Side-chain replacements in a nanobody against a bacterial NUDIX hydrolase

The target was a bacterial NUDIX hydrolase: MQPKWLDWAQKLQAIAQNGLAFTENPFDVERFEKISQIAAEIIATHTDTEPSFISDLFAGDVGYATPKIDVRGAVFRDNKILLVQEKFDGLWTLPGGWADIGESPSEAVTKEVFEESGYKTRAVKLLAVYDRIKQGHPPFPYHLYKLFFLCEITGGTPTTSLETDAVEFFAEDEIPELSFDRVLPQQIKRLFTHYRHPDLPTDFD

The starting nanobody, numbered sequentially along its chain, was: QLQLVESGGGLVQAGGSMRLSCAASRNIGNYYMGWHRQAPGKQRELVAKIGLSSTTYADSVKGRFTISRDNTKNTVYLQMNSLKVEDTAVYYCAARPISNSLTYWGQGTQVTVSS

Folding the sequences together gives this model.
């Protein structure tokens, strides 16, 4: 469960963002802008960050506030799962990212798998839909739903990209150091369970 | 595309100080920022990163280096104190959007620490 200060800040920002999206009243605009500033200050106070960094982050999201959609591809071969190593910090994760407007979930995940690993795939099953907040990831200002798809290789070759240093398949007992912002060890373990038991229904919380 | 330009490198005596700057071509509010370095004959290594909840430093630079940002100038800094010959490297600015794994790199700035 996330800290109450983060829950409050996220909710205050969502209220402010929704207000700004629909009001033309200049006094209400001022009120909602102040609420958004307070939300950013709450997060900055509880993190080692400047309030302006949080405010700039919030300014990049306009319109009605909804959770963001994160898609992750589970690609298996020879009882191993595909992971990619991020160039930024050298940590490993499932290929994936936030879905873009205009993409279906399967389009988003297959695109991310290809861009990050070089493998062409087909999304064949939705394995899990998790609320990021309930999963125990590190605190993050945005609320995300995480969608995990089973993806089967249809072509391509392993290729590093601008995003990734390495592309490799790992056995369940050989999982490297993960980027906890993006994926957790228990999630990887659960994906292997789905791999071994293909009749299991989609997980959700 | 995001472009990153490093500056501030050069020659400095051991024990000295130097400040690197990284200017971004657009607003960096939606990016995590970091510094990497590559010494001759070695692989590029993470030196420092600045994210939402904390800063992270390589063990070899803790207590000597400080990463910071100035959003009004779209600029990230690396303050390097108590420099050692082992800090000699090309230093690269890096940026990653919060939304995906894409990493943008600068072209690098040389730091040479003389004994």
């Amino acid at each position: 469960m996330q800290p109450k200060w983060l829950d409050w800040a996220q909710k205050l920002q969502a209220i402010a963002q929704n207000g700004l999206a629909f009001t033309e009243n200049p006094f209400d605009v001022e009120r909602f802008e102040k609420i958004s500033q307070i939300a950013a200050e709450i997060i900055a106070t509880h993190t080692d960050t400047e309030p302006s960094f949080i405010s700039d982050l919030f300014a990049g999201d306009v319109g009605y506030a909804t959770p963001k959609i994160d898609v992750r591809g589970a690609v298996f071969r020879d009882n191993k799962i595909l992971l990619v190593q991020e160039k930024f910090d050298g940590l490993w994760t499932l290929p994936g990212g936030w879905a873009d407007i205009g993409e279906s979930p399967s389009e988003a995940v297959t695109k991310e798998v290809f861009e990050e690993s070089g493998y062409k795939t087909r999304a064949v099953k939705l394995l899990a839909v998790y609320d990021r907040i309930k999963q125990g990831h590190p605190p993050f200002p945005y609320h995300l739903y995480k969608l995990f798809f089973l993806c089967e290789i249809t072509g391509g070759t392993p290729t590093t990209s601008l995003e990734t240093d390495a592309v490799e398949f790992f056995a369940e007992d050989e999982i490297p150091e993960l980027s906890f912002d993006r994926v957790l060890p228990q999630q990887i373990k659960r994906l292997f369970t789905h791999y071994r038991h293909p009749d299991l229904p989609t997980d959700f919380d | 595309q995001l472009q990153l330009v490093e500056s501030g490198g050069g020659l400095v005596q051991a024990g000295g100080s130097m400040r690197l700057s990284c200017a971004a071509s657009r607003n960096i509010g939606n990016y995590y920022m970091g510094w990497h370095r590559q010494a001759p004959g070695k692989q590029r290594e993470l030196v420092a990163k600045i994210g939402l909840s904390s800063t992270t430093y390589a063990d070899s630079v803790k207590g000597r280096f400080t990463i910071s940002r100035d959003n009004t100038k779209n600029t990230v800094y690396l303050q390097m104190n108590s420099l050692k010959v082992e800090d000699t490297a090309v230093y690269y600015c890096a940026a990653r959007p919060i939304s995906n794994s894409l990493t943008y790199w600068g072209q690098g700035t040389q730091v040479t620490v003389s004994s």

All structures and effects on binding described here were computed, not measured, and may be mistaken.

The first mutant combined Ser53→Gly with Ser101→Asn and was predicted to bind about as well as its parent, the starting nanobody. In CDR3, Asn101 traded serine's hydrogen bond to target Glu86 for bonds to target Glu116 and Arg182, perhaps an even exchange. The Gly53 backbone bonded to target Thr49. Neither replacement was kept.

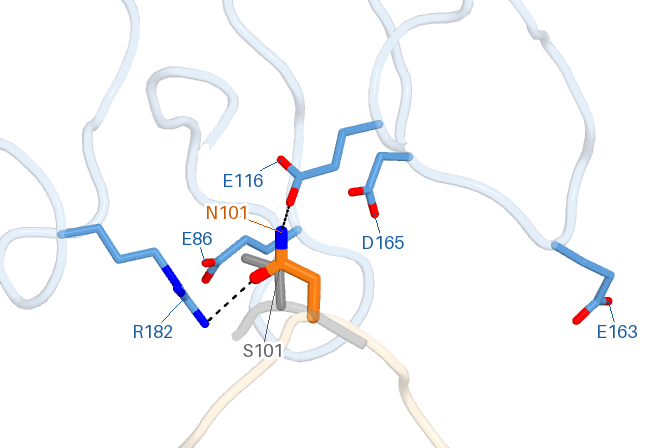
Ser101→Asn near target Glu86, Glu116 and Arg182, with the old side chain gray, the new one orange and target residues blue. In every panel, a dashed line is a polar contact in that particular model; the text follows the consensus of the predictions, so the two can differ.

Ala95→Tyr with Arg96→Met was predicted to weaken binding. Arg96 in CDR3 had formed a salt bridge with target Glu86 and rested against target Phe88. Methionine cannot supply that charge, a plausible cost, although the mutant could not be placed reliably on the target.

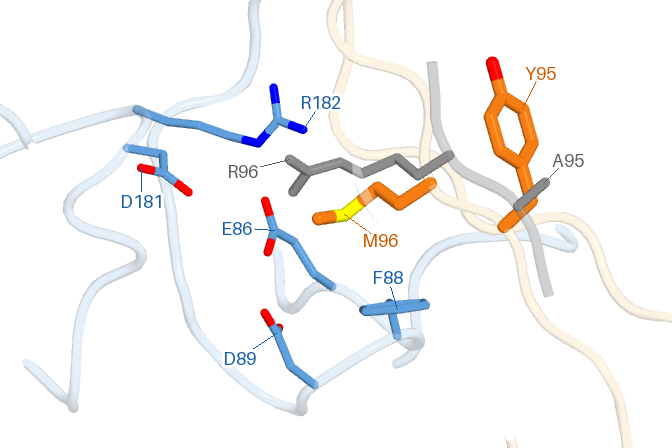
Ala95→Tyr and Arg96→Met beside target Glu86 and Phe88.

Gly51→Asn with Leu52→Gln, in CDR2, was predicted to be tolerated. Asn51 only grazed the target. Leu52 had lain against target Phe140 and Pro141, whereas Gln52 met target Phe53 and Pro141 and bonded through its backbone to target Thr49. The parent was retained.

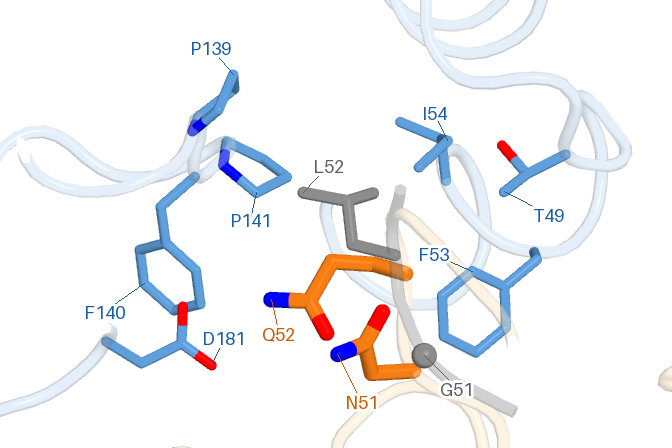
Gly51→Asn and Leu52→Gln near target Phe53, Phe140 and Pro141.

Gly29→Val with Ser53→Arg left the modelled interaction about the same. Valine gave CDR1 closer contact with target Asp56 and Leu57, while arginine, like serine before it, only skimmed the surface. Neither was carried forward.

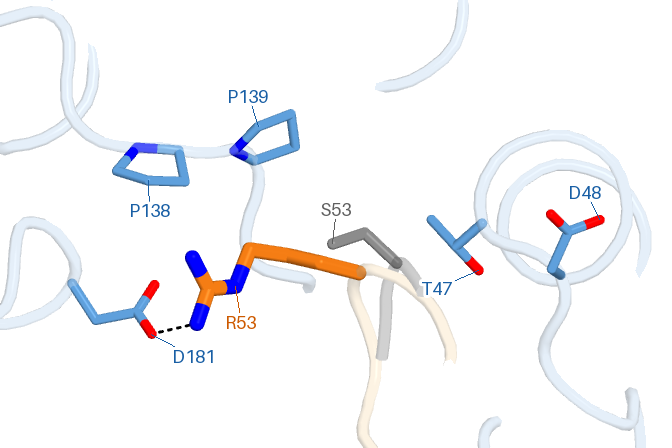
Ser53→Arg near target Thr47 and Pro139.

Leu52→Ile with Ser101→Phe was predicted to be severely damaging, and no reliable complex emerged. Ser101 had sat between target Glu86 and Glu163, where a large nonpolar ring would probably fit poorly, but isoleucine may also have contributed.

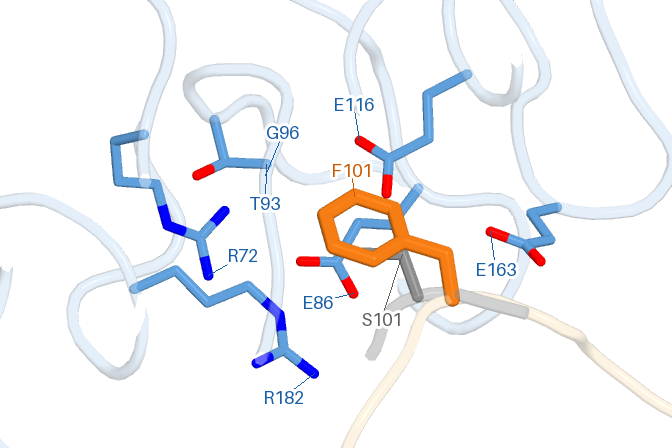
Ser101→Phe among target Glu86, Glu116 and Glu163.

Ala94→Met alone was predicted to impair binding greatly. The alanine methyl, at the base of CDR3, had touched target Phe88. There may have been no room for a longer side chain, though the mutant's placement was too uncertain to show this.

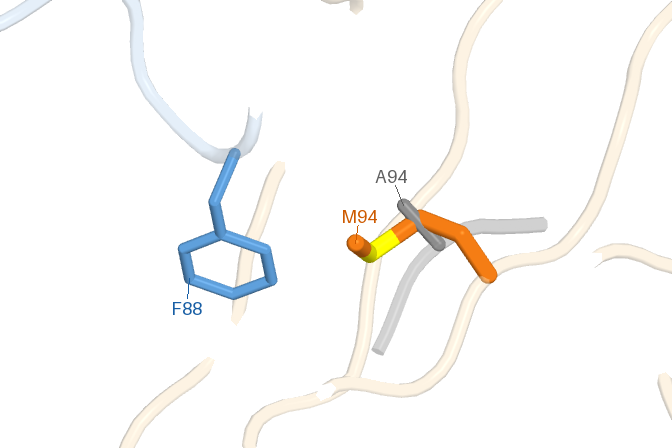
Ala94→Met beside target Phe88.

Leu102→Lys made little difference to predicted binding and was not kept. In CDR3, leucine had contacted target Leu162 and Glu163, while lysine retained only the latter. A positive charge near that glutamate may have offset the lost packing, although no salt bridge appeared.

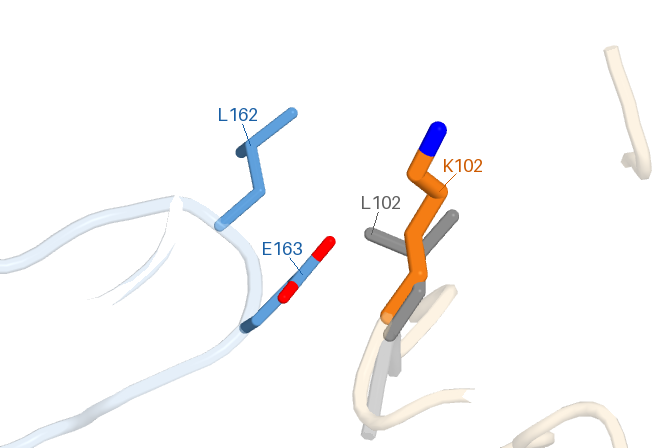
Leu102→Lys beside target Leu162 and Glu163.

With Gly29→Asn and Leu52→Met, the modelled interaction got stronger, and this mutant became the parent. Asn29 still only brushed the target, and Met52 kept leucine's contacts with target Phe140 and Pro141. Binder Ser53 gained a hydrogen bond to the backbone of target Pro139, while binder Asn30 left target Leu57. Flexible methionine may have let CDR2 settle better, but neither replacement was tested alone.

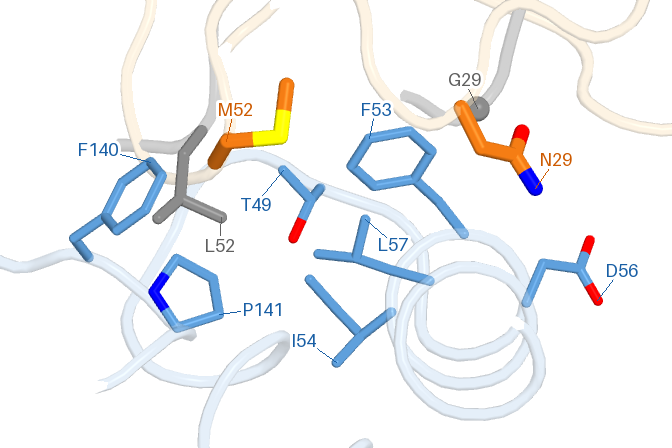
Gly29→Asn and Leu52→Met near target Leu57, Phe140 and Pro141.

The mutant carrying Lys49→Ala and Ala94→Ile was predicted to bind more weakly. Removing the CDR2 lysine cost a salt bridge to target Asp89, and isoleucine put more bulk against target Phe88. Either could have caused the accompanying shift of the nanobody, in which the CDR3 backbone lost hydrogen bonds to target Trp98 and Arg182.

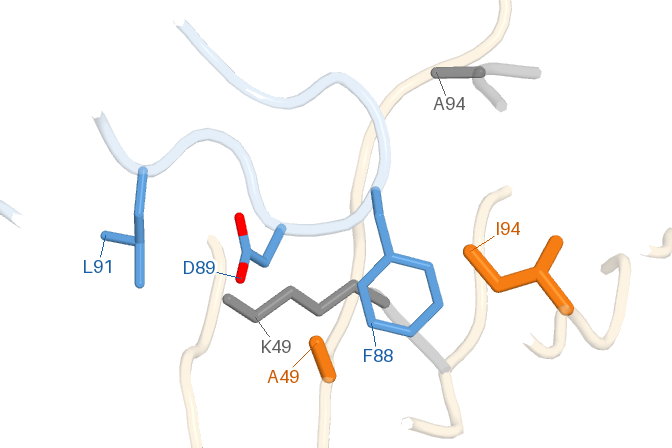
Lys49→Ala and Ala94→Ile beside target Phe88 and Asp89.

Arg96→Val with Ser101→Arg was predicted to weaken binding sharply. Both original side chains had made polar contacts with target Glu86. An arginine at 101 apparently could not make up for their loss, though there was no dependable structure to show why.

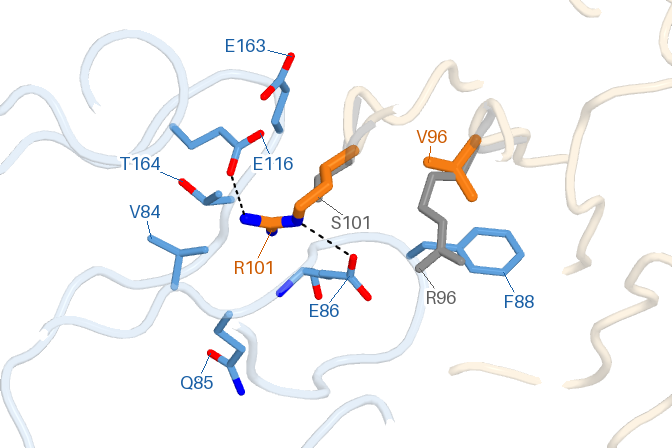
Arg96→Val and Ser101→Arg near target Glu86, Phe88 and Glu163.

Gly51→Trp was predicted to improve binding and was carried into the next parent. Glycine had scarcely reached target Phe53, whereas the indole ring lay against target Phe53, Leu57 and Phe140. Covering this hydrophobic patch probably explained the gain. Nearby, binder Met52 gave up target Phe140 and reached target Thr47, whose backbone also became the new hydrogen-bond partner of binder Ser53.

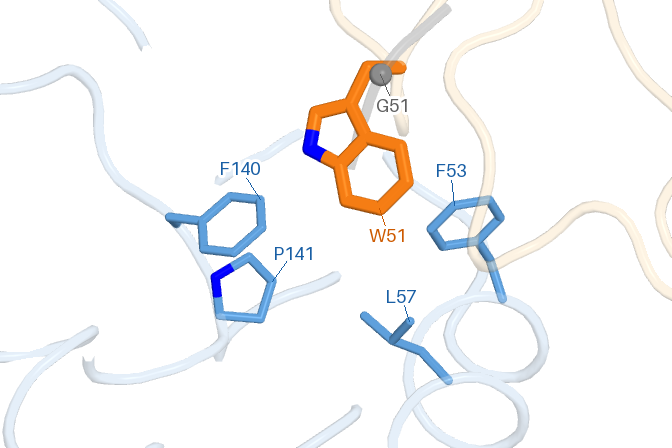
Gly51→Trp among target Phe53, Leu57 and Phe140.

After Thr103→Asp in CDR3, the modelled interaction got weaker. Aspartate kept threonine's packing against target Phe88 and added hydrogen bonds to the backbone of target Lys87 and Phe88, while binder Trp51 lost touch with target Leu57. The cost of partly burying a charge may have outweighed the new bonds.

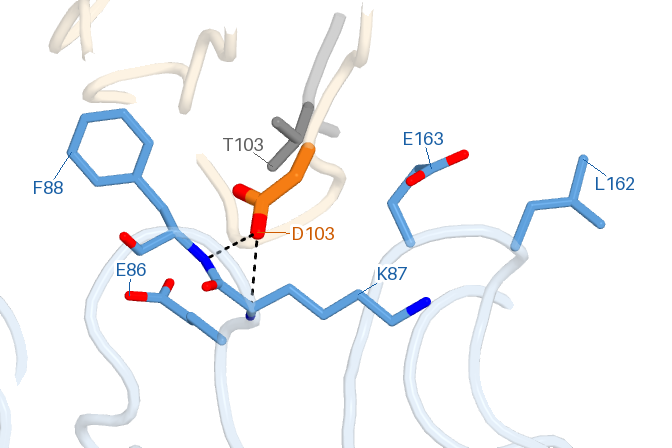
Thr103→Asp beside target Lys87 and Phe88.

Ser53→Asn with Leu102→Asp was predicted to be damaging. Asn53 still bonded to the backbone of target Thr47. Asp102, however, gave up leucine's packing and brought a negative charge close to target Glu163, and binder Ser101 lost its hold on target Glu86. Repulsion may have unsettled CDR3, which would fit the earlier tolerance of lysine at 102.

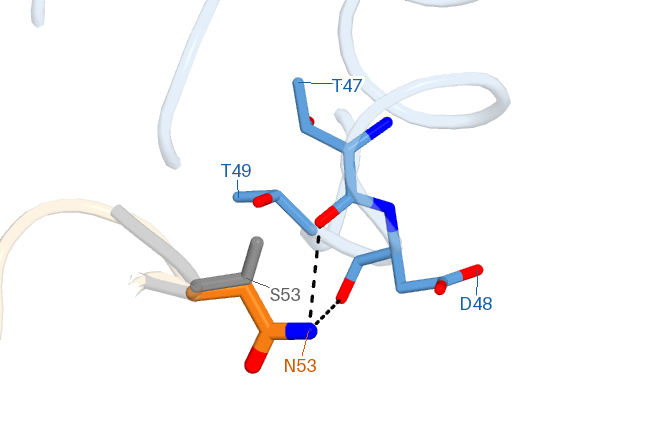
Ser53→Asn beside target Thr47, Asp48 and Thr49.

Asn29→Ala with Tyr32→Asp, both in CDR1, was predicted to be advantageous, and this mutant became the parent. Ala29 lost a hydrogen bond to the backbone of target Phe53 but nestled against target Phe53, Asp56 and Leu57. Asp32 contacted target Phe88 as tyrosine had. Binder Asn27 gained a hydrogen bond to target Asp56, and binder Arg96 a salt bridge to target Asp89. The benefit may thus have been partly indirect and could not be assigned to either replacement.

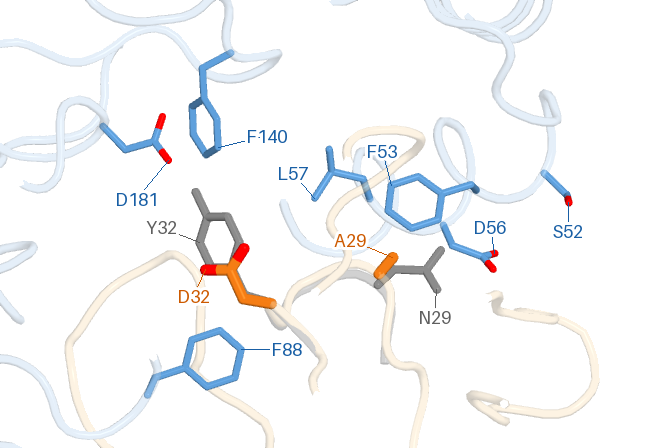
Asn29→Ala and Tyr32→Asp near target Phe53, Asp56, Leu57 and Phe88.

Trp51→Phe was predicted to be tolerated, with no clear gain, so tryptophan stayed. The smaller ring held on to target Phe140 but not target Phe53 or Leu57, suggesting that an aromatic contact with Phe140 supplied much of this position's value.

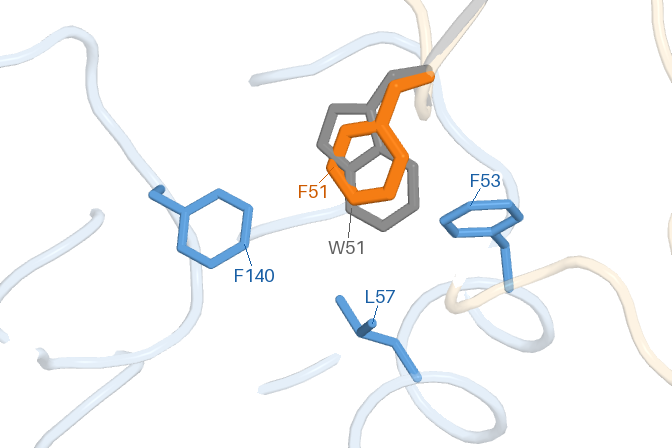
Trp51→Phe among target Phe53, Leu57 and Phe140.

Asp32→Ile with Met52→Trp made the modelled interaction far weaker. Ile32 still met target Phe88, and Trp52 reached further, to target Leu6 and Ile43. However, binder Ser53 lost its bond to target Thr47, and framework Arg69 lost a salt bridge to target Glu50. The bulky ring may have disturbed its neighbours, though removing the charge at 32 could also have mattered.

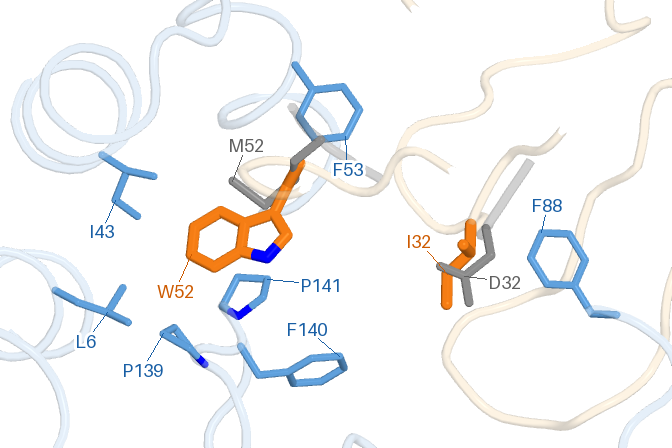
Asp32→Ile and Met52→Trp near target Leu6, Ile43, Phe88 and Phe140.

Arg96→Gly was predicted to impair binding. It removed salt bridges to target Glu86 and Asp89 and most of the contact with target Phe88, while binder Ser101 and Leu102 also lost some packing. Arginine therefore seemed valuable here despite the nearby positive charge of target Arg182.

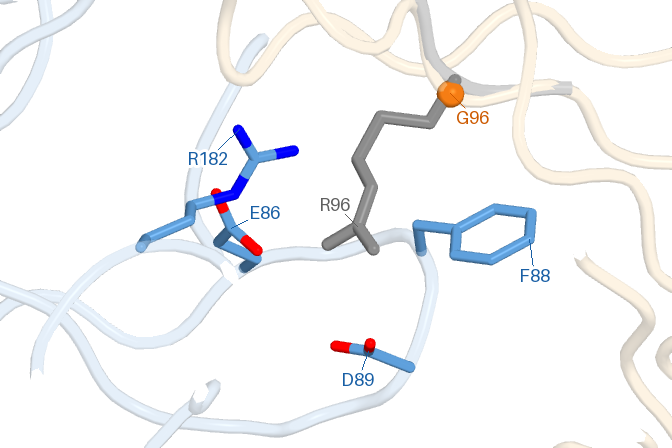
Arg96→Gly near target Glu86, Phe88, Asp89 and Arg182.

The best design overall carried Gly29→Ala, Tyr32→Asp, Gly51→Trp and Leu52→Met, and was predicted to bind far more tightly than the start, with a confidently modelled interface: QLQLVESGGGLVQAGGSMRLSCAASRNIANYDMGWHRQAPGKQRELVAKIWMSSTTYADSVKGRFTISRDNTKNTVYLQMNSLKVEDTAVYYCAARPISNSLTYWGQGTQVTVSS

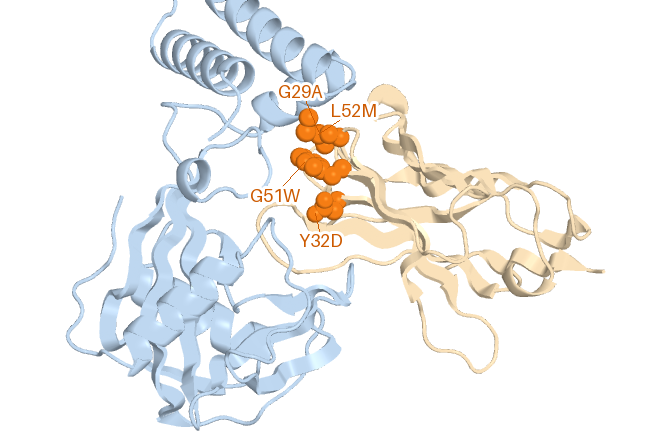
The final complex, with the target pale blue, the nanobody pale orange and side chains that differ from the start as orange spheres.

Against this target, the predictions favored an aromatic side chain at binder position 51, facing the hydrophobic patch around target Phe140. Beside it, methionine at 52 suited the surface near target Phe53 and Pro141, and CDR1 did well with Ala29 and Asp32, although these three entered only through paired replacements. Around target Glu86, Phe88 and Asp89, the favored binder kept a small Ala94, a positive Arg96 and, less certainly, Lys49. It also kept a compact polar residue at 101, leucine at 102 (with lysine tolerated) and a neutral threonine at 103.

The predictions argued against extra bulk at binder position 94, removal of Arg96 and aspartate at 103. On the weaker evidence of paired replacements, they also disfavored large side chains at 101, aspartate at 102, and isoleucine or tryptophan at 52.